# Editing a Minibinder Against Myelin Regulatory Factor

The binder covered a surface on the Peptidase S74 domain of mouse myelin regulatory factor that comprised a short helix and its following loop, several strands bearing hydrophobic side chains, and the charged start of another helix. The structures and outcomes described here all came from computation, and none was measured.

Target sequence: SDLRAKEHVQEVDTTEQLKRISRMRLVHYRYKPEFAASAGIEATAPETGVIAQEVKEILPEAVKDTGDVVFANGKTIENFLVVNKERIFMENVGAVKELCKLTDNLETRI

Starting binder, a helical design of 90 residues: GPPRRLSRAQIRRIYREAFERAVEILPSLAEAAPRFSYEAVMERPSSPLARDLKRAVERIVAYARRNGMSDAQIEQGMVFNAIRMYNKYF

Predicted starting complex, target first:
């Protein structure tokens, strides 16, 4: 968004962004049927992504605790975590920028 | 619980409340609000996002009717759906 809506602008640390991104595990999964039904997700839909609990240990600002989720069958998931994918996208942009710096340095040394 | 009736007006109200809650959880959703309006999704779907979102809402409503789910439980499912769709398309 527009610079005029922003304050305290500081550049990111792309070295740290690359380190954090390299620690993130990417997994295939499916949502459990009871959750999928309550959230309108097609049964057996394949998913690729991250585990919120793992991301919280690496990049806590990308993870939000939304409280408890109660399902029709009476099951409750306490402290249900949601991942902000947009925040991870920006981390990935910084990691790519750092990789560009590192490959430029390699070309200089060759 | 026992099967439940849900009118179009009730669904619209819960949907709008769910979107407001989703924005509280994930503020960046506010920038996409026109794409998530009840009108753009349920009444005049014209994008892949709108069609996916509508199908998911219809599944949530059908499931809620069969299971007699409360407004709060329906809203809960719609909140997650909104966040998931935002993450999928943005």
């Amino acid at each position: 968004s527009d610079l005029r809506a922003k304050e305290h602008v500081q550049e990111v640390d792309t070295t740290e962004q690359l380190k954090r991104i390299s620690r993130m595990r990417l997994v295939h999964y499916r949502y459990k049927p009871e959750f999928a039904a309550s959230a309108g997700i097609e049964a057996t839909a394949p998913e690729t992504g991250v585990i919120a609990q793992e991301v919280k240990e690496i990049l806590p600002e990308a993870v939000k605790d939304t409280g408890d989720v109660v399902f029709a069958n009476g099951k409750t998931i306490e402290n249900f975590l949601v991942v902000n994918k947009e925040r991870i996208f920006m981390e990935n942009v910084g990691a790519v920028k750092e990789l560009c710096k590192l490959t430029d340095n390699l070309e200089t040394r060759i | 619980g026992p099967p439940r009736r849900l009118s179009r007006a009730q669904i619209r109200r819960i949907y709008r409340e769910a979107f407001e809650r989703a924005v509280e959880i994930l503020p960046s959703l506010a920038e996409a609000a026109p794409r998530f309006s009840y009108e753009a999704v349920m009444e005049r779907p014209s994008s892949p996002l709108a069609r996916d979102l509508k199908r998911a809402v219809e599944r949530i409503v059908a499931y809620a009717r069969r299971n007699g789910m409360s407004d709060a439980q329906i809203e809960q499912g719609m909140v997650f759906n909104a966040i998931r769709m935002y993450n999928k398309y943005f």

Each step was compared with the reference, the best design up to that point. Residues belong to the binder unless marked as the target's.

## Step 1: G77P and F90G

Together, G77P and F90G were predicted to impair binding severely. Gly77, in helix 5, had only grazed target Ser38 and Ala39, and the terminal Phe90 had no stable contact. The variant could not be placed reliably on the target, so its contacts offered no explanation. The starting design remained the reference.

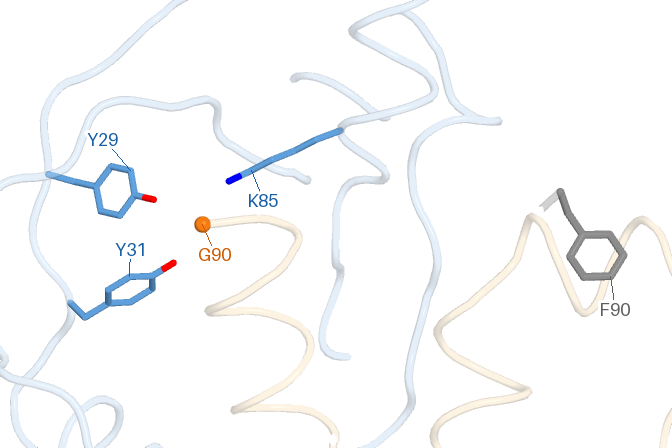
F90G near target Tyr29, Tyr31 and Lys85, with the old binder overlaid on the new pose, the old side chain gray, the new residue orange and target residues blue. Here and below, any dashes link polar atoms that lie close in one sampled model; the text counts only contacts that most of the models share.

## Step 2: L26F, V57I and R65E

Predicted affinity rose sharply with L26F, V57I and R65E. The loop residue Leu26 had rested against target Asn84 alone, whereas Phe26 also reached target Lys64, Val82 and Val83, and neighbouring Ile25 gained contact with target Lys64. Positions 57 and 65, in helix 4, had no stable contact before or after. A broad ring plausibly covered the strands better, but its contribution was not isolated. All three edits entered the reference.

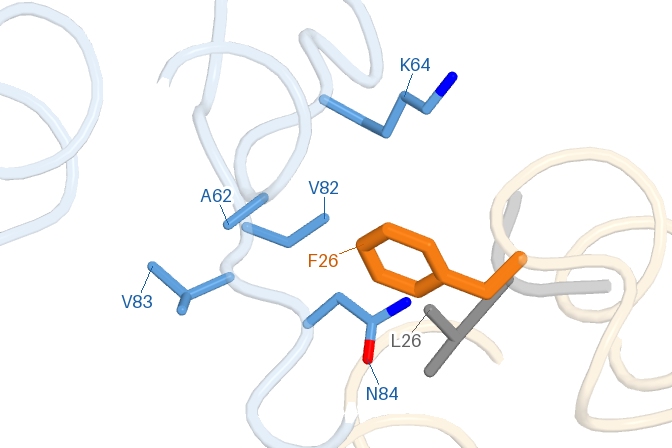
L26F beside target Ala62, Lys64, Val82, Val83 and Asn84.

## Step 3: A50S and Q73E

The variant carrying A50S and Q73E underperformed in silico. Gln73, in helix 5, had hydrogen-bonded to the backbone of target Phe71, but Glu73 merely brushed that residue and target Val70. Glutamate lacks glutamine's amide donor, which may explain the lost bond. Position 50, in helix 4, stayed off the interface, while Glu31 came near the like-charged target Glu86. Neither edit was kept.

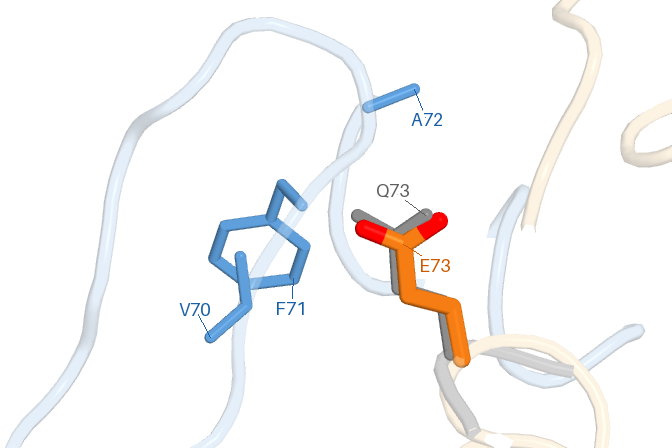
Q73E beside target Val70, Phe71 and Ala72.

## Step 4: I25H, F26D and A56T

With I25H, F26D and A56T, predicted affinity fell steeply. His25, in helix 1, kept contact with target Thr66 but lost target Lys64. Asp26 only skimmed target Asn84, and Thr56 in helix 4 met target Gly40 more loosely than alanine had. A short carboxylate probably suited the patch beneath Phe26 poorly, although any of the edits could have contributed. The reference stood.

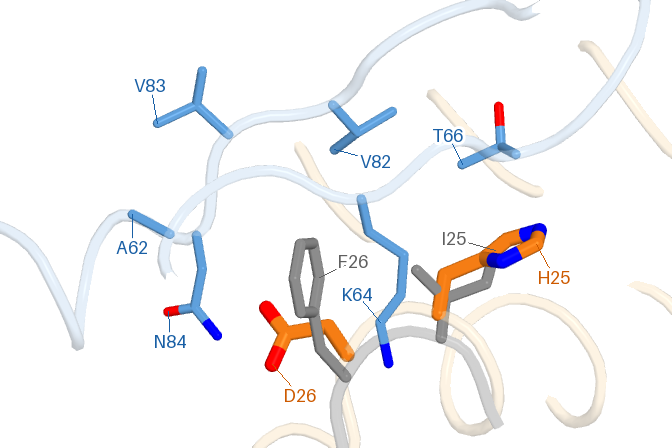
F26D and I25H with target Ala62, Lys64, Thr66, Val82, Val83 and Asn84.

## Step 5: V23K, F26Q and M69R

V23K, F26Q and M69R were predicted to impair binding greatly. Phe26 had covered the patch around target Val82, the loop residue Met69 had touched target Ala72, and Val23 in helix 1 had no stable contact. No dependable pose emerged for the variant. Making three hydrophobic side chains polar may have disturbed the interface, the binder's fold or both. The edits were discarded.

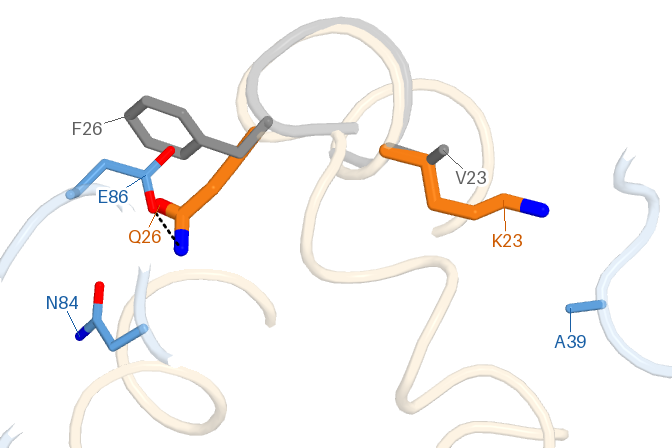
F26Q and V23K with target Ala39, Asn84 and Glu86, the old binder overlaid on the new pose.

## Step 6: A56S, G77P and F90G

The combination of A56S, G77P and F90G outperformed the reference in silico. Where Ala56 had simply rested on target Gly40, the Ser56 hydroxyl could hydrogen-bond to its backbone. Pro77 settled against target Ala39, which glycine had hardly reached, and Asn81 bonded to that alanine's backbone. Gln76 traded a bond to the backbone of target Val70 for one to target Thr66, while position 90 stayed out of contact.

G77P and F90G had fared poorly in step 1, so their effect apparently depended on Ser56, the step 2 edits or both. All three edits were carried forward.

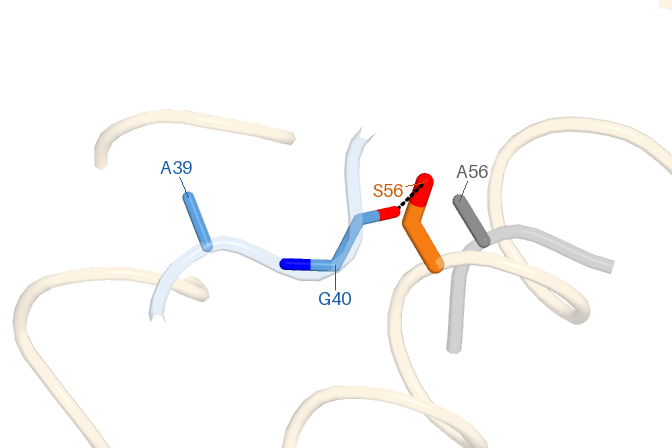
A56S beside target Ala39 and Gly40.

## Step 7: R35E and A50S

R35E and A50S left predicted affinity essentially unchanged. Neither position 35 in helix 2 nor position 50 in helix 4 engaged the target steadily with either side chain, which probably explains why even a charge reversal was tolerated. The reference was retained.

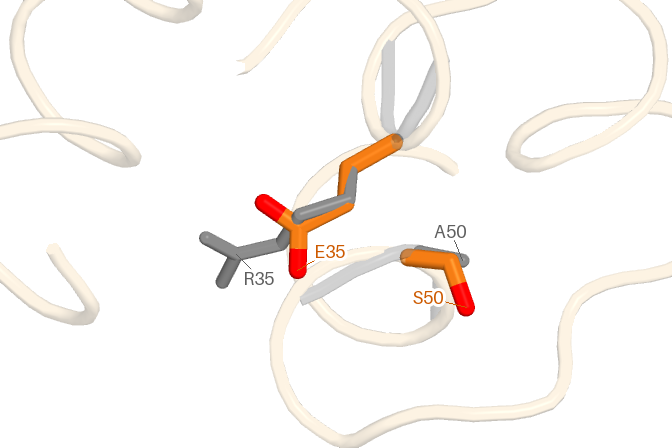
R35E and A50S, with no target residue near enough to draw.

## Step 8: R59L and Y63K

Two edits in helix 4, R59L and Y63K, underperformed in silico by a wide margin. Tyr63 had lain against target Ala37, Ser38 and Ala72 and bonded to the backbone of the last. Lys63 kept the first two, but both it and Asn67 lost target Ala72. Leu59 preserved arginine's contact with target Gly40 and added target Glu42, which also formed a salt bridge with Arg55. Those gains may not have offset losing a ring that spanned two target segments. Both edits were dropped.

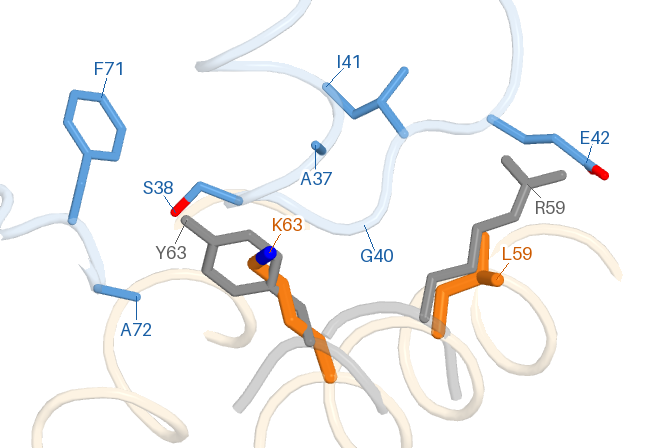
Y63K and R59L with target Ala37, Ser38, Gly40, Glu42 and Ala72 among the residues drawn.

## Step 9: I25V and F26H

A large fall in predicted affinity followed I25V and F26H. Val25 maintained isoleucine's contacts with target Lys64 and Thr66. His26 gained a hydrogen bond to target Asn84 but gave up target Lys64, Val82 and Val83, and Met69 lost target Ala72. The smaller, more polar ring seemed the likelier cause, though it was not tested alone. The reference did not change.

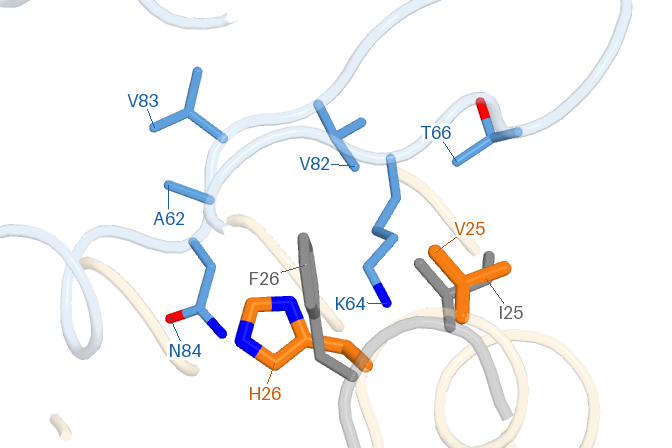
F26H and I25V with target Ala62, Lys64, Thr66, Val82, Val83 and Asn84.

## Step 10: I60Q, Y63N and Q73F

I60Q, Y63N and Q73F were predicted to impair binding heavily. Gln60 in helix 4 still met target Ala39, and Phe73 still met target Val70, but the short Asn63 scarcely reached tyrosine's former partners. Hydrogen bonds from Ser28, Ser56 and Gln76 to target Glu86, Gly40 and Thr66, respectively, also disappeared, suggesting a wider shift in fit. None of the edits was adopted.

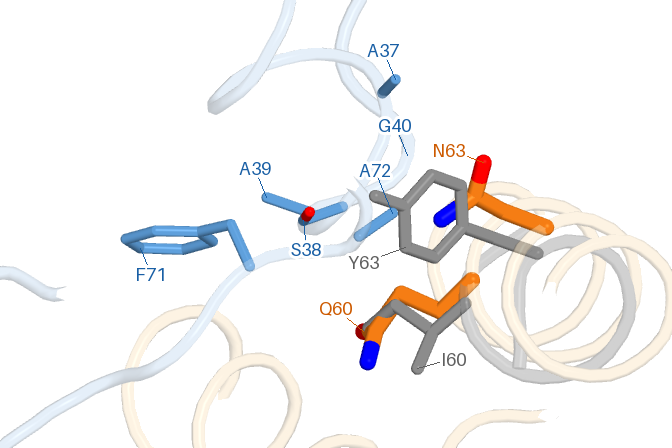
Y63N and I60Q with target Ala37, Ser38, Ala39, Gly40, Phe71 and Ala72.

## Step 11: R44S and V79I

R44S and V79I were predicted to improve binding. Neither loop position 44 nor position 79 in helix 5 had a stable target contact before or after, although Gln76 gained one with target Asp68. The contacts did not clearly explain the result, and an indirect effect on the binder's shape was possible. Both edits joined the reference.

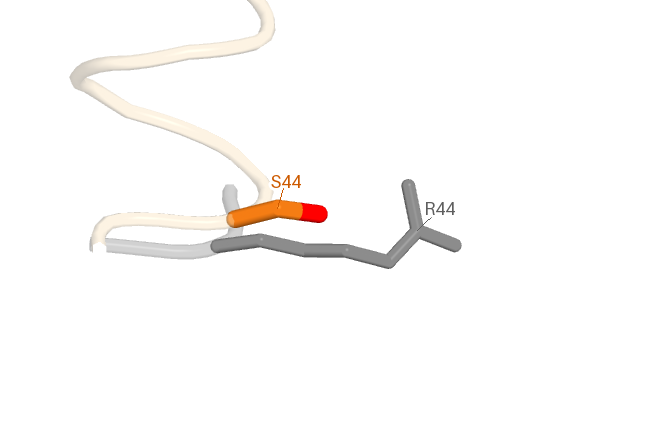
R44S, with no target residue close enough to show.

## Step 12: F26Y and Y63N

Predicted affinity fell with F26Y and Y63N. Tyr26 retained most of phenylalanine's packing and added hydrogen bonds to the backbone of target Ala62, Lys64, Val82 and Asn84. Asn63, however, made only glancing contact with target Ala37 and Ser38, where Tyr63 had rested, and Pro77 lost target Ala39. The loss at position 63 may have outweighed the new bonds, leaving the value of Tyr26 unresolved. The reference was kept.

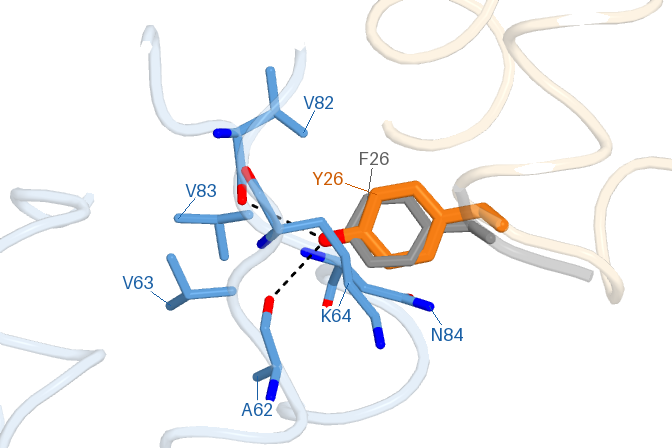
F26Y beside target Ala62, Val63, Lys64, Val82, Val83 and Asn84.

## Step 13: F26L and I57V

The reversions F26L and I57V performed on a par with the reference in silico. Of phenylalanine's partners, Leu26 kept only target Asn84, while Ser28 lost its bond to target Glu86 and Arg84 left target Ile41. These losses did not account for the level result, which cautioned against crediting Phe26 alone for step 2. The reference retained Phe26 and Ile57.

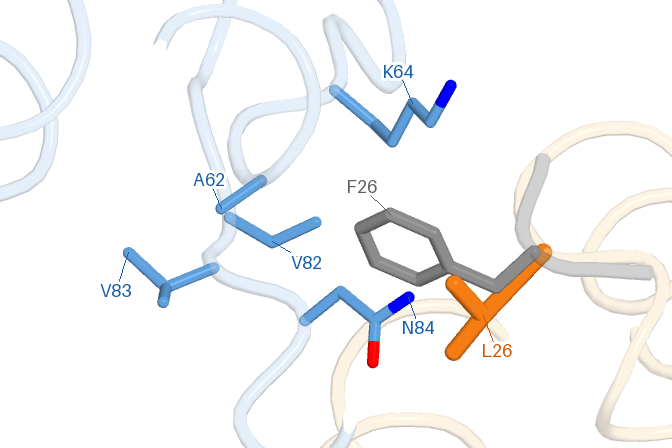
F26L beside target Ala62, Lys64, Val82, Val83 and Asn84.

## Step 14: F26V, F80R and N87L

The design with F26V, F80R and N87L greatly underperformed in silico. In helix 5, the binder's Phe80 had nestled among target Tyr31, Phe35, Ala39 and Phe80, and Asn87 had bonded to the backbone of target Val83 and Lys85. The variant's placement was too uncertain to read new contacts. A charge in an aromatic pocket, the loss of an amide and a shorter side chain at position 26 were all plausible causes. The edits were rejected.

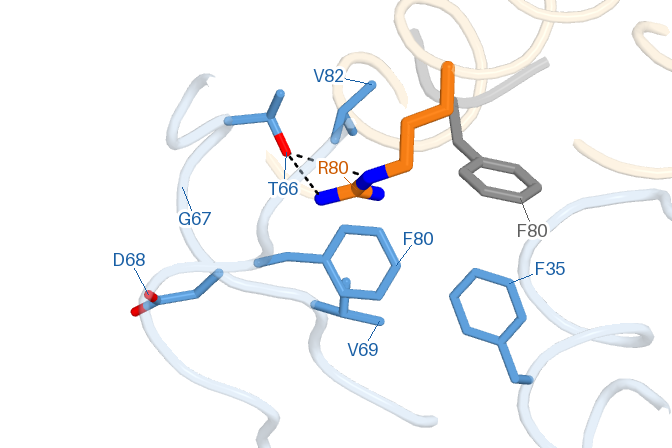
F80R with target Phe35, Thr66, Gly67, Asp68, Val69, Phe80 and Val82.

## Step 15: M69V and Y86Q

Predicted affinity held about steady after M69V and Y86Q. Val69 touched target Ala72 as methionine had. Gln86, in helix 5, preserved tyrosine's hydrogen bond to target Glu86 without the ring's packing, and Tyr63 regained its bond to the backbone of target Ala72. The smaller side chains apparently sufficed, but they were not carried forward.

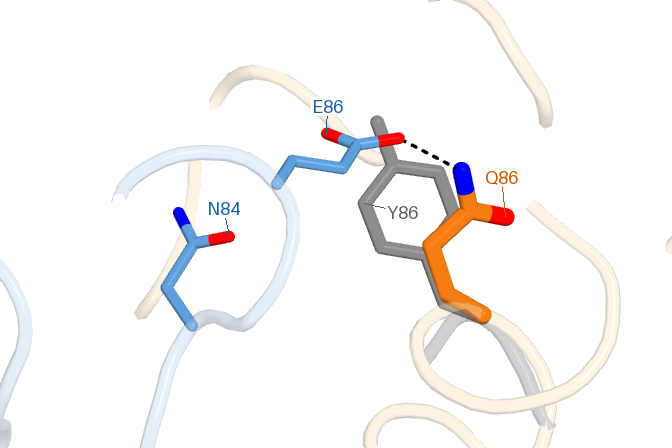
Y86Q beside target Asn84 and Glu86.

## The final design

The best design was the reference established in step 11. It carried L26F, R44S, A56S, V57I, R65E, G77P, V79I and F90G, far outperformed the start in silico, and had a confidently modelled interface.

Final sequence: GPPRRLSRAQIRRIYREAFERAVEIFPSLAEAAPRFSYEAVMESPSSPLARDLKRSIERIVAYAERNGMSDAQIEQPMIFNAIRMYNKYG

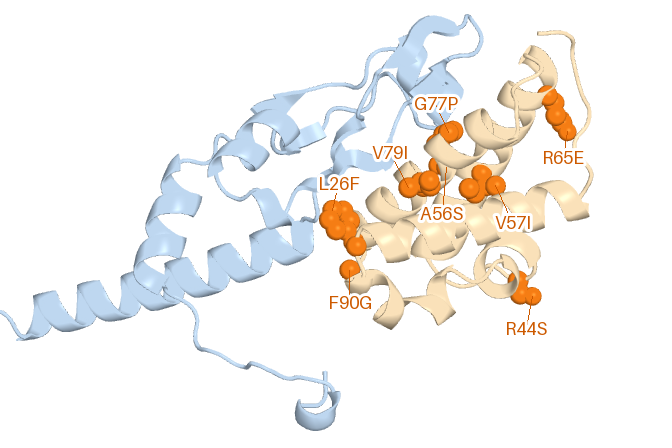
The final complex, with the target pale blue, the binder pale orange and side chains that differ from the start as orange spheres.

## What this target wants from a binder

The predictions favored a sizeable hydrophobic side chain at position 26, beside target Asn84. Phenylalanine reached more of the adjoining strands, although a leucine variant fared comparably. They also favored tyrosine at 63, against target Ala37 and Ser38, and phenylalanine at 80, in the pocket around target Phe35. Because edits always came in groups, these preferences remained inferences.

Around those positions, the best model placed nonpolar Ile25 against target Lys64 and Thr66, Ile60 and Pro77 against target Ala39, and Ile83 against target Val82. Neutral polar side chains, namely Ser56, Gln73, Asn81 and Asn87, bonded to the target's backbone. Positions 69 and 86 accepted smaller residues that kept the same partners.

The predictions disfavored designs with aspartate, glutamine or histidine at 26, lysine or asparagine at 63, glutamate at 73, or arginine at 80. Overall, they favored keeping hydrophobic coverage and adding hydrogen bonds around it over exchanging that coverage for polar contacts.